An arginine at the center of three in a row is the landmark of this site on aldoketomutase, the target. It sits on a strand in a strongly basic surface, and the binder facing it is a 94-residue minibinder. Every complex here is a model, and every binding outcome is a prediction drawn from one.

Target sequence: MTKARITHIQLKVESMHRTADFYKSIFGFKELERRRTRDDHSTAHLTDGVIDLACTQYDDENSTEAQAHGPGFKIGHFGIEVEDVEATMARLKEYGCTIISPPGQVPVKFYFPDGGGMAEIAPIGAFKRPRTGKFKNLDKS

Starting binder: MSFLEWLSQFSKEEQLEILESMSAEEFAELMMEQIKEYGISASDLTKQYYRLKEAIMGYNFNVENEEYDFSGFSEEELKDLFEFRYEMLIELLQ

The predicted pose of the binder on its target:
Amino acid sequence: MTKARITHIQLKVESMHRTADFYKSIFGFKELERRRTRDDHSTAHLTDGVIDLACTQYDDENSTEAQAHGPGFKIGHFGIEVEDVEATMARLKEYGCTIISPPGQVPVKFYFPDGGGMAEIAPIGAFKRPRTGKFKNLDKS
Amino acid sequence: MSFLEWLSQFSKEEQLEILESMSAEEFAELMMEQIKEYGISASDLTKQYYRLKEAIMGYNFNVENEEYDFSGFSEEELKDLFEFRYEMLIELLQ
């Protein structure tokens, strides 16, 4: 059986900095990356040692991606690593999902049918998570 | 030419051999040297990393539409990030 794993969770947040600081200060999450997607949103990627936790601040609610999550601040979507992206895309289309991402681009974003939101798939290793679920000890010496 | 740009010129087998010749800590120190001594930004190193990842995996990560900001990262945070990337590259090349 082909394994699929949720390795990424996106939070739609009011303030990327405030939310990232919360998880870093309260839970000790490590910030791996801070990026800006042109004309749409900014994201801080954190990890707990297992998951790529994205704190995403959309520029406004006109973003198509923001609209797919619905109004307000919430858990936006999951990202799932799969062994065969192309085969999984075919199965998503057969089920009735709409593939959003251009061919060959990852993560592959898709809408559930009937306005049910969005999610992502990607090849193993694509999301920003530690290789073994480990990272260096943060508070020693 | 940065280390990652240089590394990208080799086959996957050669890339793995080169990376296995160093530790994650040595790779992180090399990346920090690229920043401190050669003036290559952490943002540029990140774009180079993703381009290498694209080549290894055969996918497009849409790097041209991303900008990266490390101004709030401590040196220790950057080293942790570079060790993480080393481990990911090793995983992908095996």

A short binder strand pairs with target R34 to R36, a loop lies across target V106 and P123, and helix 5 runs past target L32 and R131. Edits are always to the binder. Each variant is compared with the reference, the best design so far.

## Variant 1

Q: What do Y59G in the loop and E67P and Y68D in the strand do?

A: Computed binding goes down sharply, and no reliable complex emerges. In the reference, Y59 covers target V85, V106 and P123, E67 pairs with the backbone of target R36, and Y68 lies against target E33 and R35. Removing both rings and a backbone NH could harm either region.

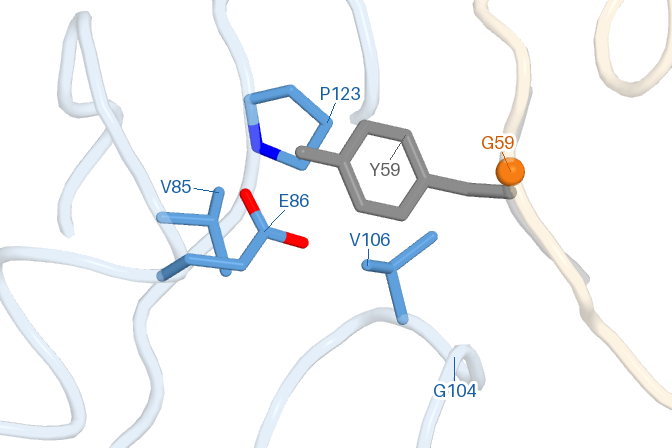
Y59G, laid onto the reference pose near target V85, V106 and P123, with the old side chain gray, the new one orange and target residues blue. Each close-up shows one of several predicted models, with close polar atoms joined by dashes; the discussion ignores those that don't recur across predictions.

## Variant 2

Q: How does N65E, just before the strand, fare?

A: Predicted binding is reduced. N65 hydrogen-bonds to target R38 through backbone and side chain, whereas glutamate only grazes it. Another acid may fit poorly among binder E64, E66 and E67, despite the nearby arginine.

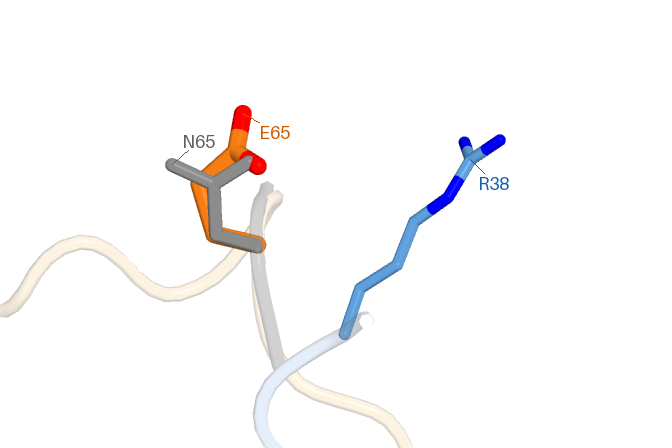
N65E beside target R38.

## Variant 3

Q: What about N65S and Y68V, with F84Y in helix 5?

A: Predicted binding is essentially unchanged. Serine lets go of target R38 and valine only brushes target R34 and R35. Y84 keeps the phenylalanine's contacts with target L32 and K128 to P130, and adds F135. Gains and losses may cancel.

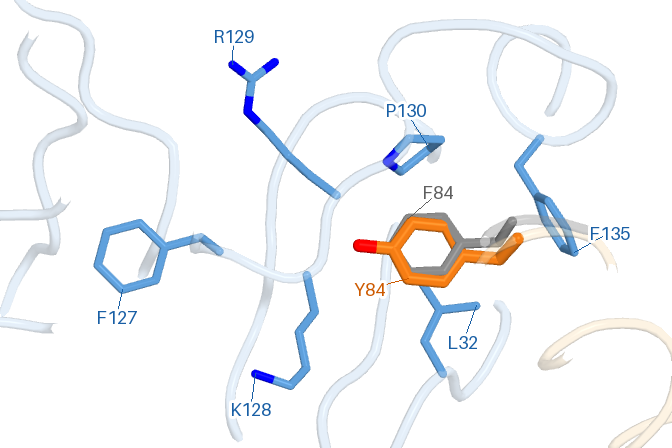
F84Y among target L32, K128, R129, P130 and F135.

## Variant 4

Q: What follows from L81Y and E91D, both in helix 5?

A: Computed binding goes up. Tyrosine rests on target L32 as leucine did, while the shorter acid at 91 adds a salt bridge to its contact with target R131. That pairing is a plausible cause, though neither edit is tested alone. Both enter the reference.

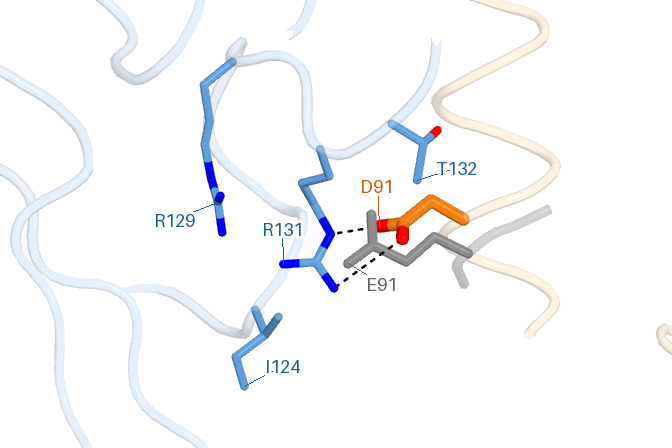
E91D with target R129, R131 and T132.

## Variant 5

Q: How does M88D, in the same helix, compare?

A: It is predicted to boost binding. Methionine only skims target G125, F127 and R129, while aspartate forms a salt bridge with target R131. A charge partner apparently serves this basic loop better than a loosely placed nonpolar chain. M88D is carried forward.

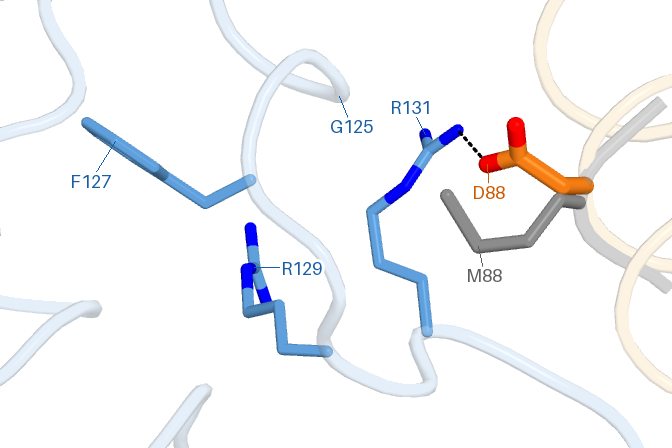
M88D near target G125, F127, R129 and R131.

## Variant 6

Q: What is the effect of loop edits N65D and F73Y, with L92A in helix 5?

A: The calculation disfavors them. D65 adds a salt bridge to target R38, but Y73 trades contact with target E31, L32 and R34 for a hydrogen bond to E31. A92 loses a faint touch on target R131, and binder D88 loses its bridge there. These losses may outweigh the new ion pair.

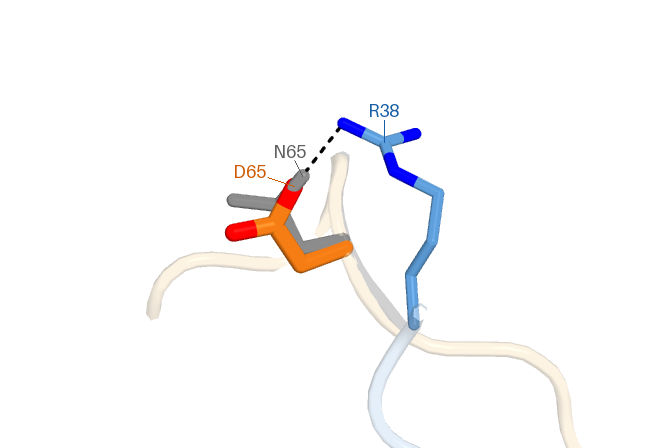
N65D beside target R38.

## Variant 7

Q: What does M31L do in helix 3?

A: Computed binding stays about level. Neither side chain makes lasting contact with the target, so this conservative swap probably leaves the interface alone. The reference keeps methionine.

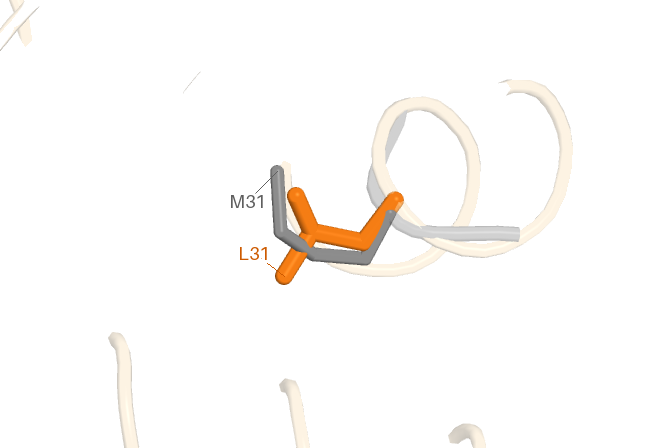
M31L, with no target residue close enough to draw.

## Variant 8

Q: How do Y59E in the loop and E66F and E67I in the strand fare?

A: They are computed to be highly unfavorable. The binder shifts, and E59 retains only target P123 from the tyrosine's contacts. F66 rests on target R35 and T37 without the former polar bonds, while I67 preserves backbone pairing. A charge on the nonpolar patch is one likely cost.

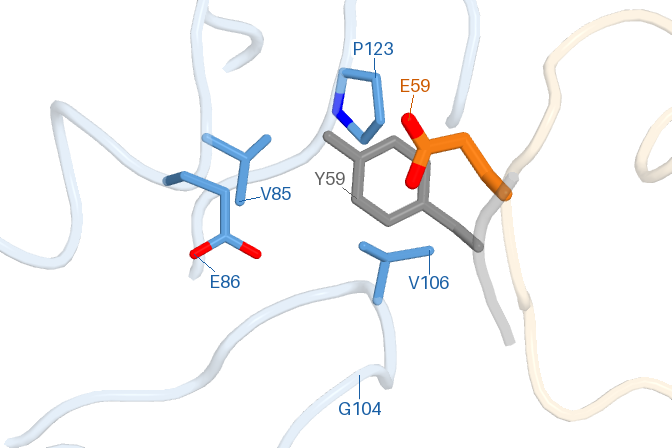
Y59E near target V85, E86, V106 and P123.

## Variant 9

Q: What does the strand edit Y68D do alone?

A: Computed binding goes down. Tyrosine lies across target E33 and R35. Aspartate gains a salt bridge to R35 but brings its negative charge close to E33, and that repulsion probably outweighs the attraction.

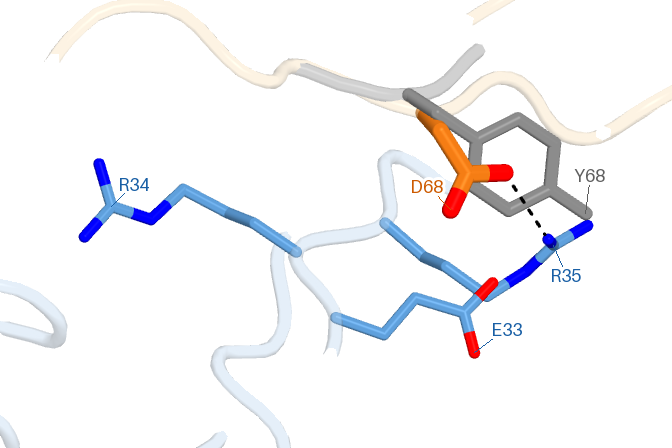
Y68D with target E33, R34 and R35.

## Variant 10

Q: What happens with N65E and E66Y at the strand's start, plus D88M in helix 5?

A: Predicted binding is greatly reduced. E65 swaps backbone pairing with target R38 for a salt bridge, and Y66 gives up polar bonds to target R35 and T37. M88 forfeits the bridge to target R131. The edits at 65 and 88 match earlier disfavored choices, so several costs probably add up.

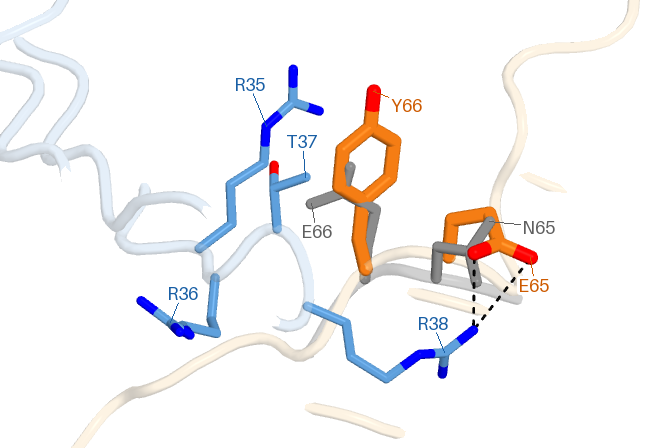
E66Y and N65E along target R35, R36, T37 and R38.

## Variant 11

Q: What about M57L in helix 4, with Y81F and L92F in helix 5?

A: Computed binding falls steeply. Leucine loses the methionine's contact with target P123. F81 stays against target L32 and E33 but cannot hydrogen-bond to E33, while F92 reaches target G125. The lost reach at 57 may matter, but these modest changes do not fully explain the drop.

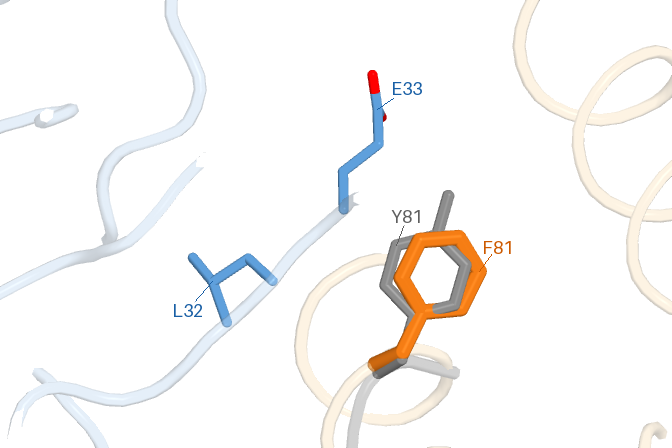
Y81F beside target L32 and E33.

## Variant 12

Q: How do N62S in the loop and E67P in the strand compare?

A: The calculation strongly disfavors them. S62 keeps contact with target Q105 and adds a backbone bond to target R35. Proline, lacking a backbone NH, no longer pairs with target R36, and neighboring bonds to target R38 vanish too. A disrupted strand is the likely cause.

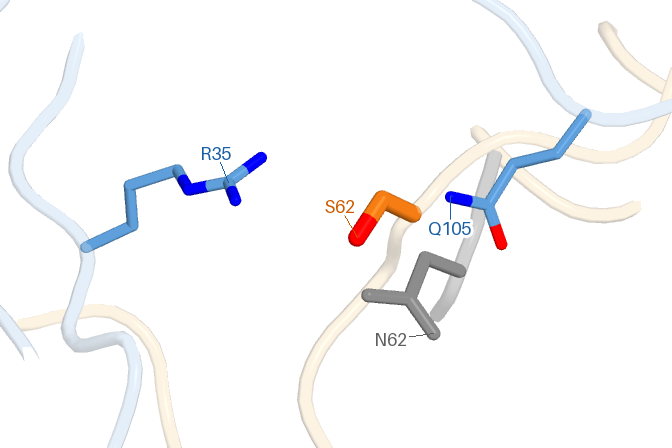
N62S with target R35 and Q105.

## Variant 13

Q: What comes of I35V in helix 3, E66N in the strand and Y81L in helix 5?

A: Predicted binding is improved. Binder position 35 stays off the interface. N66 loses the salt bridge to target R35 but rests against it and still hydrogen-bonds to target T37. L81 keeps target L32 while releasing E33. Binder D69 and S71 gain contacts with target R34, suggesting a better-seated strand, though no single edit can take credit. All three join the reference.

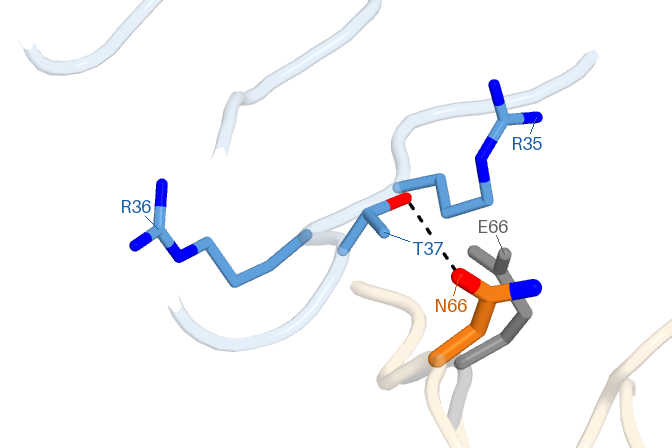
E66N along target R35, R36 and T37.

## Variant 14

Q: What do E67D in the strand and S71N in the following loop do?

A: They are predicted to diminish binding greatly, leaving no dependable pose. In the reference, these positions bond through their backbones to target R36 and R34, respectively. Aspartate is a poor strand former and may loosen the pairing, but S71N could also contribute.

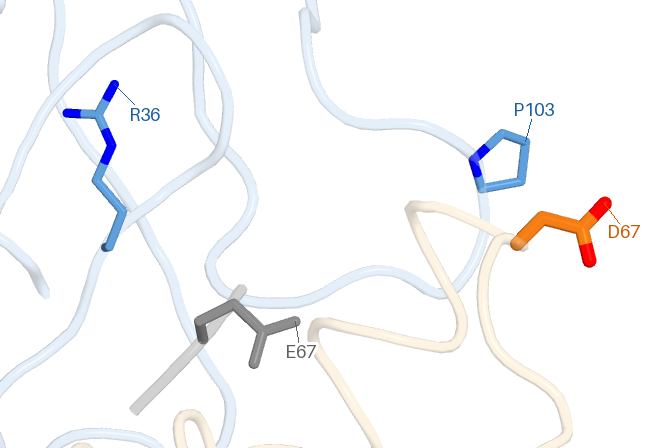
E67D, laid onto the reference pose near target R36 and P103.

## Variant 15

Q: How do M57N in helix 4 and Y68F in the strand fare?

A: Computed binding drops heavily, and the model cannot place the binder with confidence. M57 had rested on target P123 and G125, and Y68 on target E33 and R35. Since phenylalanine keeps the ring, short, polar asparagine seems the likelier problem.

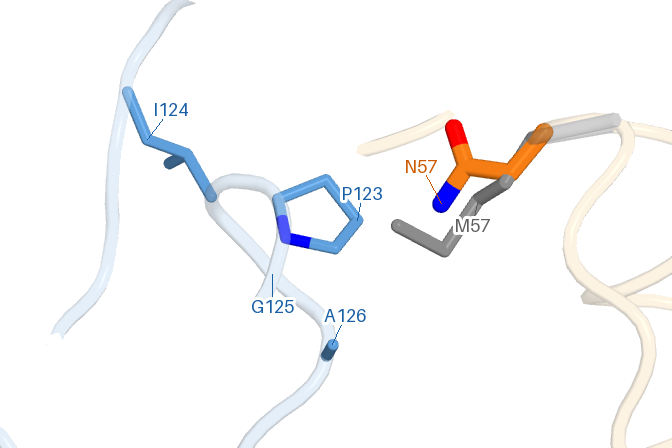
M57N, laid onto the reference pose near target P123, I124, G125 and A126.

## Variant 16

Q: What follows from loop edits F61V and G72W, with E87T in helix 5?

A: The set is computed to be unfavorable. Valine loses target A126 and scarcely reaches V106. Threonine gives up contact with target G133 and a hydrogen bond to the K134 backbone. W72 gains target H17 and R34, apparently too little to offset the shortened side chains.

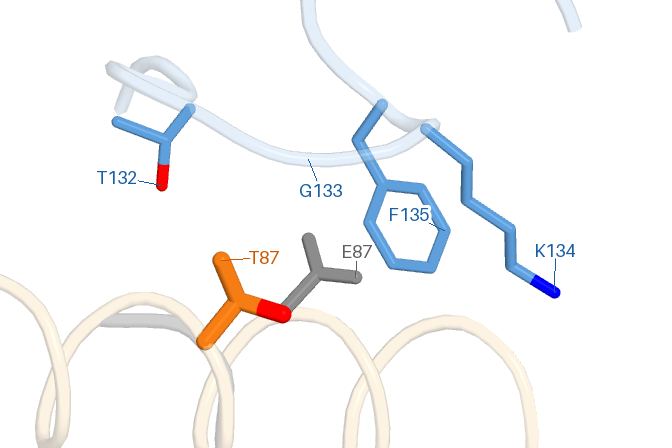
E87T near target T132, G133, K134 and F135.

## Variant 17

Q: What is the effect of Y59F in the loop and F84D in helix 5?

A: Predicted binding is much reduced, with no trustworthy complex. F59 retains a ring for target V85, V106 and P123. D84 removes the one nestled among target L32, K128, R129, P130 and F135, probably the greater loss, since even basic side chains offer nonpolar stems.

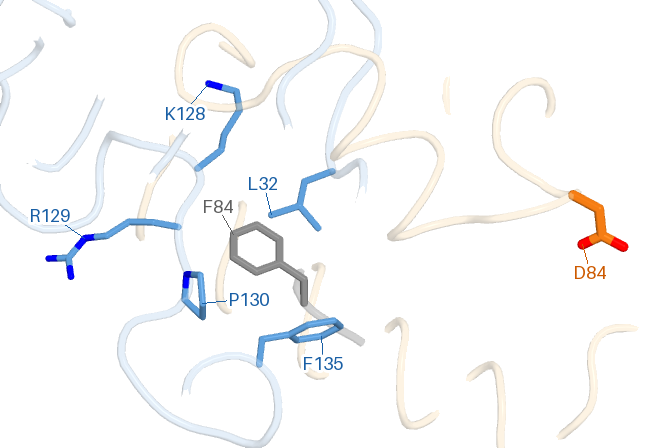
F84D, laid onto the reference pose among target L32, K128, R129, P130 and F135.

## Variant 18

Q: What does R85Q do in helix 5?

A: It is predicted to diminish binding. Arginine only brushes target L32, and glutamine makes no lasting contact, which explains little. The effect may be indirect, as binder F84 loses target P130, and binder D69 and S71 lose contacts with target R34.

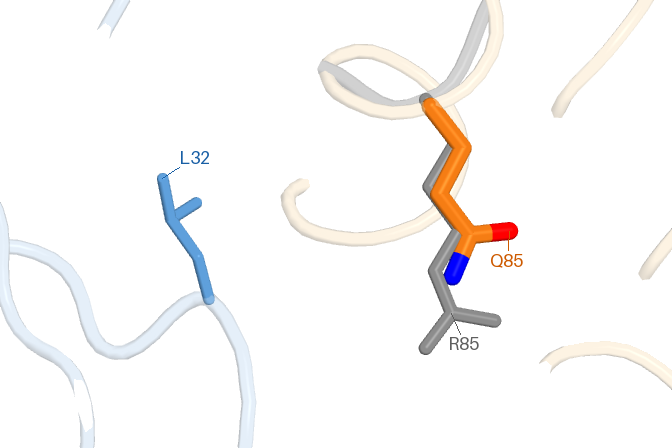
R85Q near target L32.

## What the target wants

The best design is variant 13, with predicted binding far above the start and a confidently modeled interface. It carries I35V, E66N, M88D and E91D, with leucine restored at 81.

Final binder: MSFLEWLSQFSKEEQLEILESMSAEEFAELMMEQVKEYGISASDLTKQYYRLKEAIMGYNFNVENNEYDFSGFSEEELKDLFEFRYEDLIDLLQ

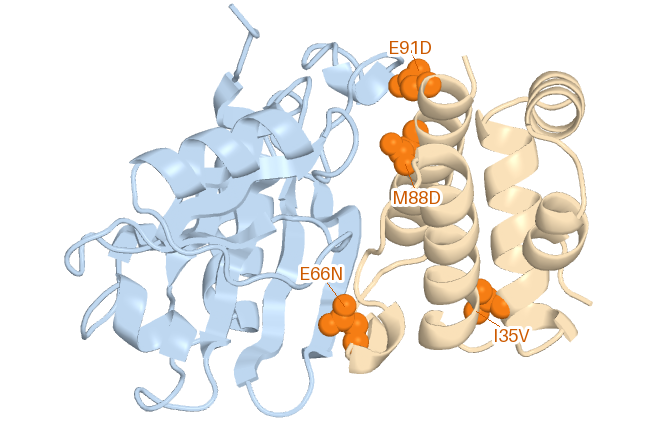
The final complex, with the target pale blue, the binder pale orange and side chains that differ from the start as orange spheres.

The predictions favor an intact binder strand paired with target R34 to R36, with a neutral residue at 65, a small hydrogen-bonding one at 66 and E67 retained. They favor nonpolar cover from binder M57, Y59 and F61 over target V106 and P123, and an aromatic ring at 84 between target L32 and P130. Near target R131 they favor short acids at 88 and 91. The evidence for 88 is the clearest, although its salt bridge is absent from the final model. Binder R85 is also worth keeping.

The calculation disfavors acids at 65 and 68, even beside target arginines. Proline at 67, aromatics at 66 and smaller or charged replacements for the nonpolar anchors also look unfavorable, though these appear only in combined edits.